# A nanobody against a globin-like protein from Comamonadaceae

The target was a globin-like protein from Comamonadaceae: MDTTAKRPLDADSITALVYGFYADVRADAQLGPLFDRAIGAHWDAHLARMVDFWSTVALGARSFKGDVFGKHMAVQGVEPGHFAIWLRLWGQRTDALFEPEVARELQQAAQGIARNLFRGYFG

The starting nanobody, numbered sequentially along its chain, was: QLQLVESGGGLVQAGGSLRLSCTASGFSATMGWFRQGPGKEREFVASITLFERKTYYADSVKGRFTISRDNAKNTLYLQMNSLKSEDTAVYYCATSLSLRLRGRLEEEYDYWGKGTRVTVSS

Predicted complex (target, then binder):
């Protein structure tokens, strides 16, 4: 299997993106403890919600219901620099999985989300 | 929880111009304007996508209205020129989370503003 082959944008590749991205987050020395403390024993539920969210954003699935913004605002210990790490990890996974045009779309969406959350935390 | 705040409505003479703004508090992919005139059902006015900024217009406003967006400010605009009395309505801002929608139908949108009133005097 060629692990460098780019994938089409569909439900399976969104799932792979979400699971891979959050594995990278949990392995990161700064983000990992932050997310593990905030999410605790609920990682399976969190991943399922994030698959629903990104399926809605990227595919039009309309499966996501809820408040991504409000739930993030309850997380303690968030620093401005964490957003740069988060966006870098997202960029790496999207570049690895998708052709440049798809990766750019997903990165721009993530940048918009991060900008709004940053304003909620620090503005 | 996402909030949309419209501004720029008011009283204007026929033939005049007005610019509406709408600021979103959270992530918005496709954004659009709808309007409801006196005694009428709410109707599509214009929409704009996040990528490539593709625009769509109702036939009744094409050539007179211009939709645009500033993604850094999370703000949607509607420039309304050559206004007619038939443009009198409450104008609503709407947004969707989906990157894939053209935004012509009300049911495609997840969040709605409270509206801003435009009155065009003859």
């Amino acid at each position: 299997m060629d692990t460098t082959a780019k994938r089409p944008l569909d439900a399976d590749s969104i799932t792979a993106l979400v699971y891979g991205f959050y594995a990278d987050v949990r392995a990161d020395a700064q983000l990992g403890p932050l997310f593990d403390r905030a999410i605790g024993a609920h990682w399976d539920a969190h991943l399922a919600r994030m698959v629903d969210f990104w399926s809605t954003v990227a595919l039009g699935a309309r499966s996501f219901k809820g408040d991504v913004f409000g739930k993030h605002m309850a997380v303690q210990g968030v620093e401005p620099g964490h957003f740069a790490i988060w966006l870098r990890l997202w960029g790496q996974r999207t570049d690895a999985l998708f052709e440049p045009e798809v990766a750019r779309e997903l990165q721009q969406a993530a940048q918009g989300i991060a900008r709004n959350l940053f304003r909620g935390y620090f503005g | 929880q996402l909030q949309l705040v419209e501004s720029g409505g008011g009283l204007v003479q026929a033939g005049g111009s007005l610019r509406l703004s709408c600021t979103a508090s959270g992530f918005s992919a496709t954004m659009g304007w709808f309007r409801q005139g006196p005694g009428k059902e709410r109707e599509f006015v214009a929409s704009i996508t996040l990528f490539e900024r593709k625009t769509y217009y109702a036939d009744s406003v094409k050539g007179r209205f211009t939709i645009s967006r500033d993604n850094a400010k999370n703000t949607l605009y509607l420039q309304m020129n050559s206004l007619k009395s038939e443009d009198t309505a409450v104008y609503y801002c709407a947004t969707s989370l989906s990157l894939r929608l053209r935004g012509r139908l009300e049911e495609e949108y997840d969040y709605w503003g409270k509206g801003t009133r435009v009155t065009v005097s003859s």

Nothing was measured at the bench: all structures and effects on binding were computed predictions.

## Facing the target's helices

The first candidate carried R100N, in the binder's third complementarity-determining loop, CDR3, and was predicted to destabilize the complex severely. Arg100 had lain against target Ala58 and Leu59, hydrogen-bonded to the Ala58 backbone and formed a salt bridge with target Glu105. Asparagine, short and uncharged, probably could not span those partners, although the variant gave no reliable structure to inspect. The starting design remained the incumbent, the one to beat.

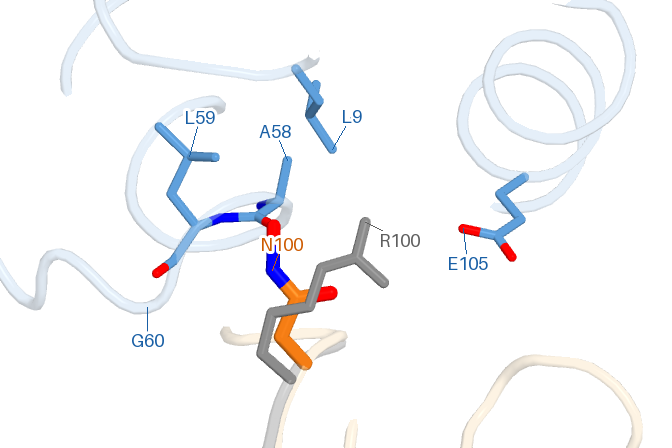
R100N near target Ala58, Leu59 and Glu105, with the old side chain gray, the new one orange and the target's residues blue. Throughout, dashed lines are the polar contacts of just the one model drawn; the description keeps to bonds found in a majority of the models.

Next came F27Y, in CDR1, a swap predicted to be neutral. Phe27 had nestled against target Val57, Ala109, Gly112 and Ile113, a nonpolar helical patch, and tyrosine kept all but Gly112. Elsewhere, the backbones of binder Ala72 and Glu107 gained hydrogen bonds to target Arg119 and Arg62, respectively. The patch seemed to accept either ring, and the incumbent kept its phenylalanine.

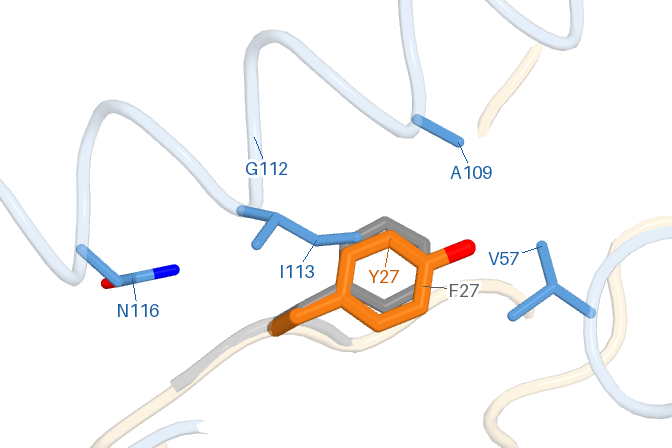
F27Y beside target Val57, Ala109, Gly112 and Ile113.

In CDR2, L50R was computed to be unfavorable and was set aside. Leu50 had made no consistent contact with the target, and the arginine variant could not be placed with confidence, so the contacts offered no explanation.

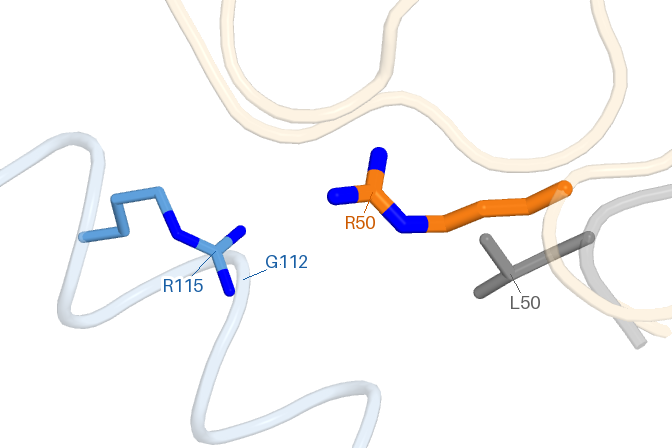
L50R with target Gly112 and Arg115.

## Beside target Gly60, Asn116 and Thr56

The CDR3 swap L101Y was predicted to be beneficial. Leucine had only grazed target Arg62, whereas tyrosine rested on Gly60, in a target loop, and hydrogen-bonded to its backbone. Glycine leaves its main chain accessible, which plausibly suited a flat ring with a polar tip. Binder Leu99 also gained packing against target Ala109, and the backbone of binder Glu107 bonded to Arg62. This candidate became the incumbent.

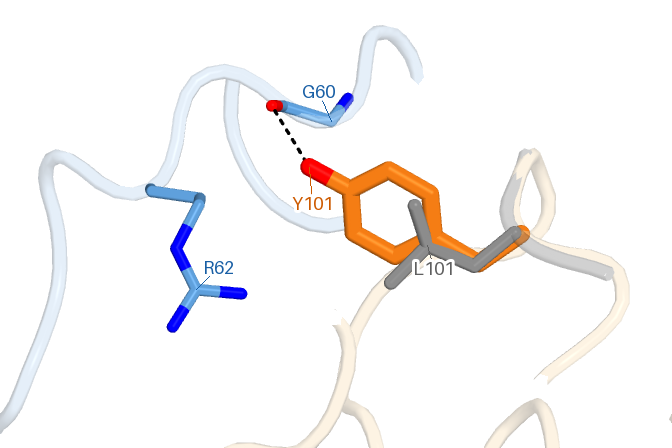
L101Y next to target Gly60 and Arg62.

On that background, G26V in CDR1 was predicted to stabilize the complex. Gly26 had scarcely reached target Asn116, but Val26 formed a hydrogen bond to it through its own backbone, while a bond from the backbone of binder Gln1 to target Asp67 disappeared. Valine is less flexible than glycine, so it may have helped by holding the loop in a suitable shape. The new incumbent carried both Val26 and Tyr101.

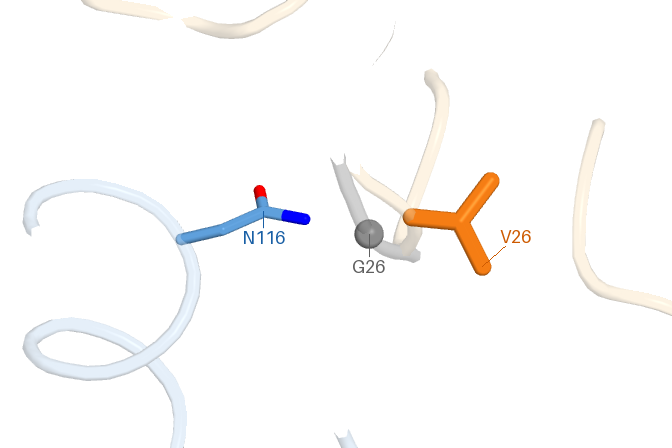
G26V alongside target Asn116.

Back in CDR3, S98F was far inferior by the score. Ser98 had hydrogen-bonded to the backbone of target Thr56, and no dependable arrangement emerged with phenylalanine. A small hydroxyl can tuck close to a main chain, where a bulky ring would probably crowd its neighbors while offering no such bond. The incumbent retained serine.

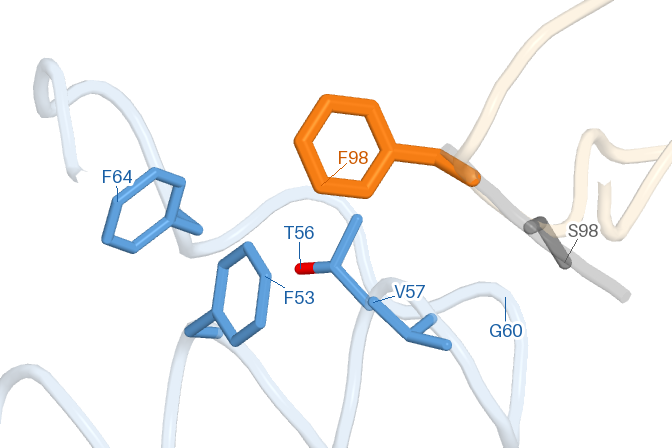
S98F among target Phe53, Thr56, Val57 and Phe64.

## Binder positions 27, 50 and 111

The candidate with F27V was predicted to be strongly deleterious and was dropped. The incumbent's ring had stretched from target Val57 to Ala109, Gly112 and Ile113. Valine is also hydrophobic, but it is short and branches near the backbone, so it probably could not cover that surface. Its actual placement was uncertain.

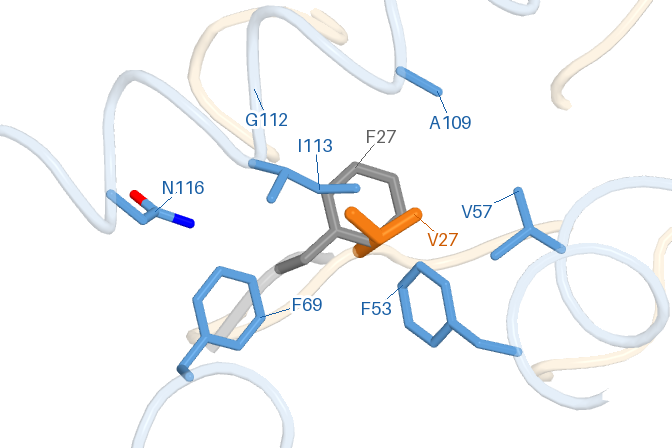
F27V with target Val57, Ala109, Gly112, Ile113 and their neighbors.

Leucine at the same position, F27L, was computed to be highly unfavorable. It reaches farther than valine, yet no trustworthy binding geometry replaced the packing of Phe27. With tyrosine tolerated earlier, this suggested that the patch needed the breadth and flatness of a ring. The incumbent stood.

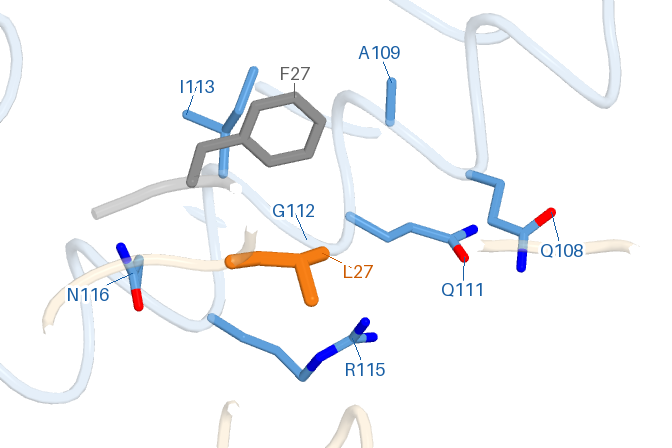
F27L laid onto the earlier design's pose, near target Ala109, Gly112, Ile113 and Asn116.

The CDR2 swap L50W was inferior by the score. In the incumbent, Leu50 now packed against target Gln108, whereas tryptophan merely brushed Gln108 and Gly112. Binder Phe51 picked up Gln108 and binder Leu97 reached target Phe53, but binder Phe27 lost target Val57. The large indole may have shifted the loops at a cost the new contacts did not repay. Leucine stayed.

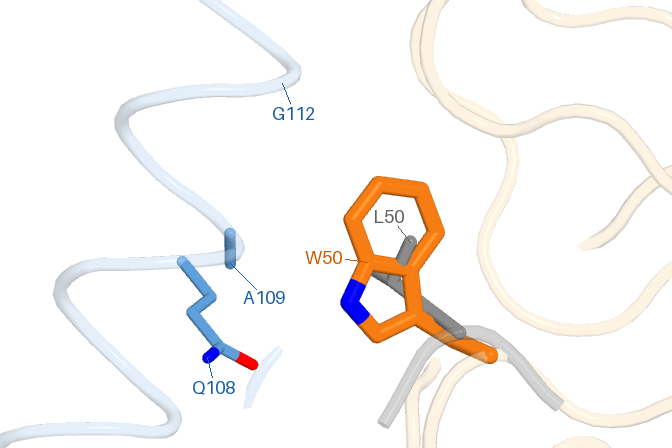
L50W beside target Gln108, Ala109 and Gly112.

At the end of CDR3, Y111T was predicted to be neutral. Tyr111 had made only glancing contact with Gly66, in a target loop, and threonine made no lasting contact at all. There was apparently little here to lose, and the incumbent was unchanged.

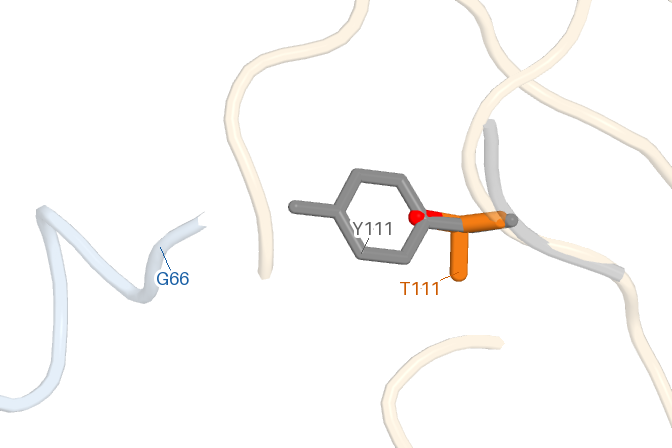
Y111T near target Gly66.

The next swap, F27M in CDR1, was predicted to destabilize the complex greatly. Methionine is long, nonpolar and flexible, but it yielded no credible counterpart to the ring's fit against target Val57, Ala109, Gly112 and Ile113. Hydrophobicity and length together thus seemed insufficient without an aromatic shape, and Phe27 was kept.

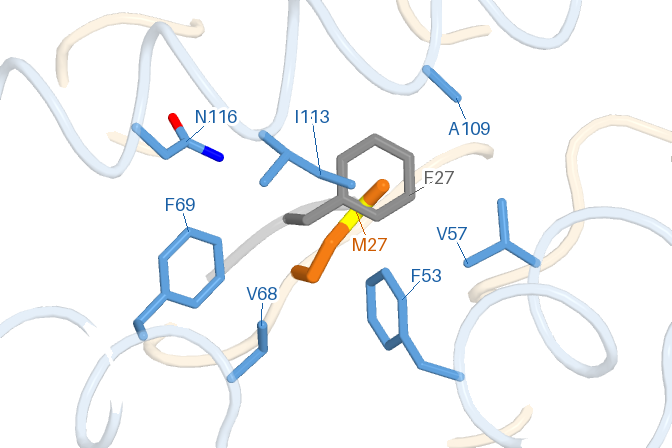
F27M amid target Phe53, Val57, Ala109 and Ile113.

The candidate bearing Y111I was computed to be unfavorable and was not carried forward. Like threonine, isoleucine gave up the faint touch on target Gly66 and found no steady replacement. The two swaps had the same effect on contacts but different outcomes, so the interface did not account for this one.

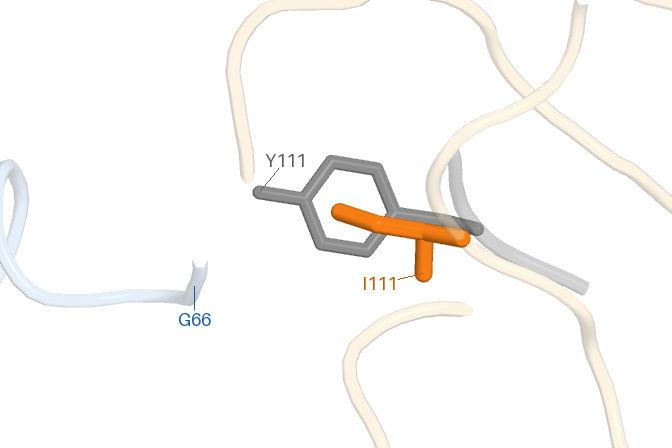
Y111I with target Gly66.

## The middle of CDR3

With Y101F, the predicted effect was neutral. Removing the hydroxyl removed the hydrogen bond to the backbone of target Gly60, and the ring only skimmed Gly60 and Arg62. That bond therefore appeared dispensable, and the earlier benefit of tyrosine may have owed more to the ring itself. The incumbent kept Tyr101.

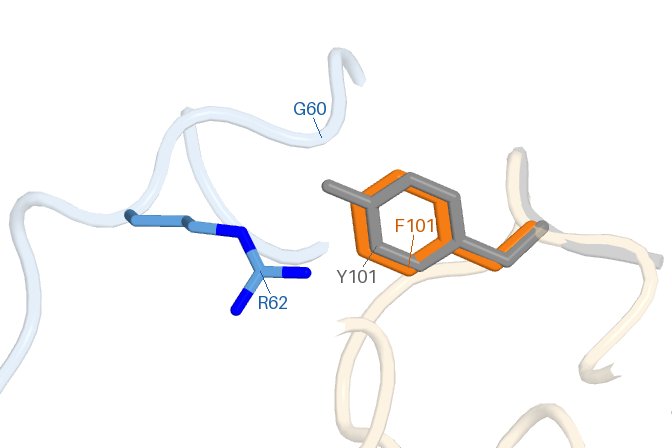
Y101F alongside target Gly60 and Arg62.

Restoring the starting residue, Y101L, was predicted to be deleterious. Leucine lost the bond to target Gly60 and held no stable contact. Binder Leu50 and Arg100 also lost their packing on target Gln108 and Ala58, respectively, although binder Phe51 took up Gln108 and the backbone of binder Glu108 bonded to target Arg62. Since phenylalanine had sufficed, an aromatic residue here perhaps helped seat the surrounding loop. Tyrosine stayed in place.

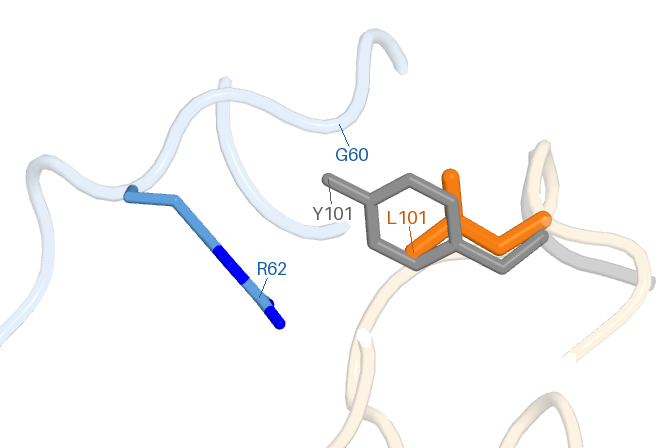
Y101L near target Gly60 and Arg62.

One residue earlier, R100Y was far inferior to the incumbent by the score and was discarded. Arginine had linked target Ala58 and Leu59 with Glu105, and the tyrosine variant had no well-defined placement. Tyrosine offers bulk and a hydrogen-bond donor, but it presumably could not stand in for a flexible chain ending in a positive charge.

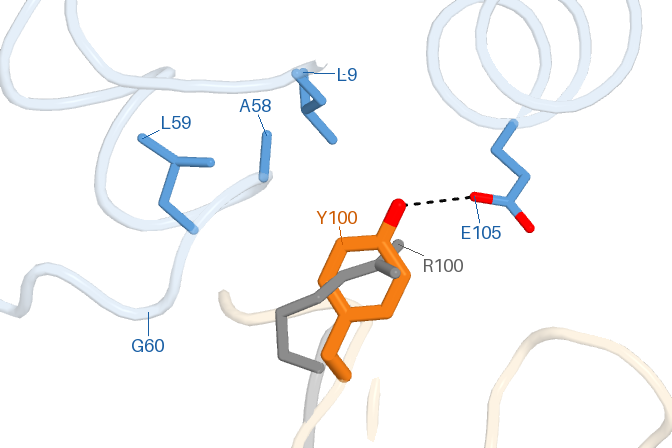
R100Y beside target Ala58, Leu59 and Glu105.

Lysine at that position, R100K, was computed to be unfavorable, though less so than asparagine or tyrosine. It still lay against target Ala58 and Leu59, but both the hydrogen bond to the Ala58 backbone and the salt bridge to Glu105 were gone. Its slender chain apparently did part of the job, while engaging both polar partners seemed to require arginine's longer reach and forked guanidinium group. Arg100 was retained.

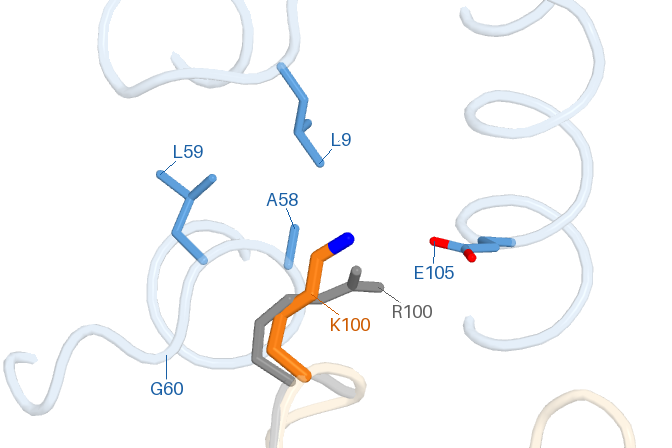
R100K with target Ala58, Leu59 and Glu105.

## CDR2 and CDR1 along the helical surface

In CDR2, F51I was predicted to stabilize the complex. Phe51 had packed against target Glu105 alone, while isoleucine met both Glu105 and Gln108, and binder Leu50 gave up its contact with Gln108. Those target residues sat about a helical turn apart, and a compact, branched side chain may have fitted their carbon stems better than a ring did. Ile51 joined Val26 and Tyr101 in the incumbent.

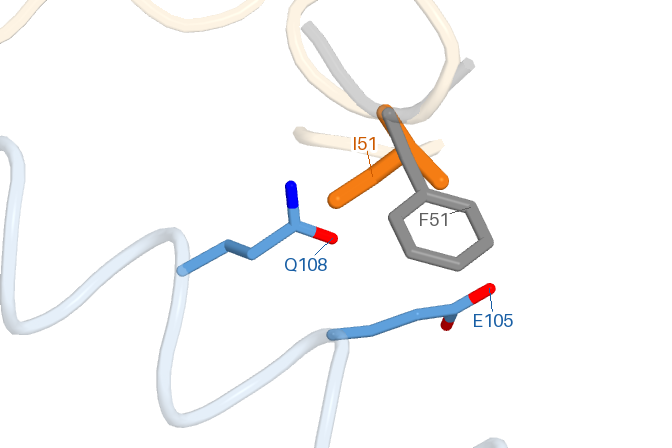
F51I next to target Glu105 and Gln108.

The CDR1 swap F27D was predicted to be severely deleterious and was rejected. Where Phe27 had covered target Val57, Ala109, Gly112 and Ile113, the aspartate variant could not be positioned reliably. It lacked the ring, and putting a carboxylate on that nonpolar patch would probably have meant shedding water without gaining a polar partner.

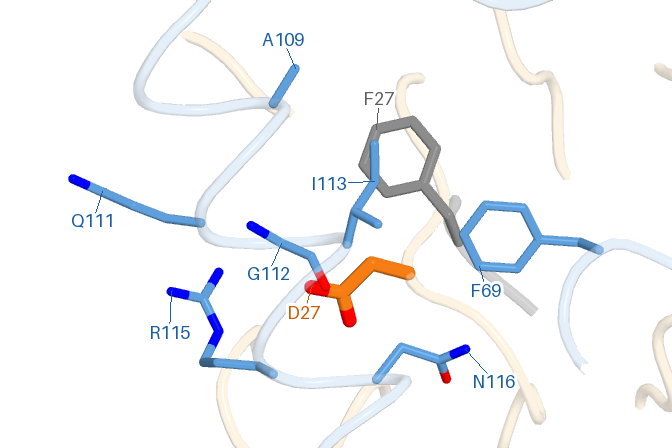
F27D laid onto the earlier design's pose, near target Ala109, Gly112, Ile113 and Arg115.

## The interface as a whole

The best design overall combined G26V, F51I and L101Y. It was far superior to the start by the score, and its interface was predicted with confidence.

Its sequence was: QLQLVESGGGLVQAGGSLRLSCTASVFSATMGWFRQGPGKEREFVASITLIERKTYYADSVKGRFTISRDNAKNTLYLQMNSLKSEDTAVYYCATSLSLRYRGRLEEEYDYWGKGTRVTVSS

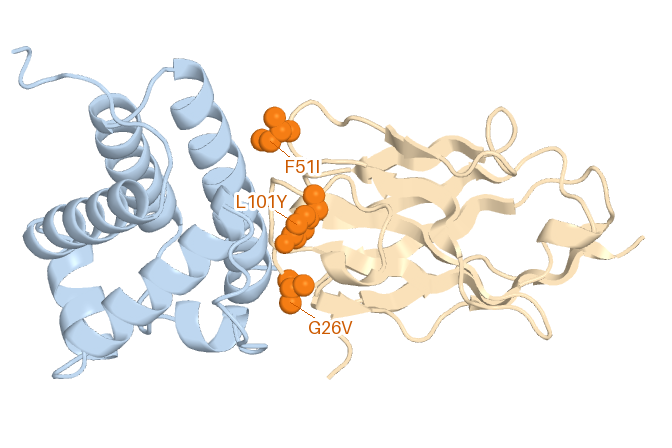
The whole final complex, with the target pale blue, the binder pale orange and the side chains that differ from the start as orange spheres.

So what did this target want from a binder? Above all, the predictions favored an aromatic ring at binder position 27, on the patch formed by target Val57, Ala109, Gly112 and Ile113, and arginine at binder position 100, joining target Ala58 and Leu59 to Glu105. They also favored keeping the small, polar Ser98 of the binder against the backbone of target Thr56.

Around that core, the predictions preferred valine to glycine at binder position 26, beside target Asn116, and isoleucine to phenylalanine at 51, against target Glu105 and Gln108. At binder position 101, near target Gly60, tyrosine and phenylalanine served about equally.

Other modelled contacts were never tested by a swap. Binder Leu97 packed against target Thr56 and Phe64, while binder Leu99 touched target Val57 and Ala109 and paired backbones with Val57. Binder Gln3, Asn71, Ala72, Asn74 and Glu107 hydrogen-bonded to target Asp67, Arg115, Arg119, Asn116 and Arg62, respectively.

The predictions argued most strongly against a nonaromatic residue at binder position 27, a bulky ring at 98 and an uncharged replacement at 100, where even lysine fell short. They also disfavored arginine or tryptophan at 50, leucine at 101 and isoleucine at 111. At the central positions, matching charge or hydrophobicity was not enough: the predictions favored side chains that also had the shape to fit.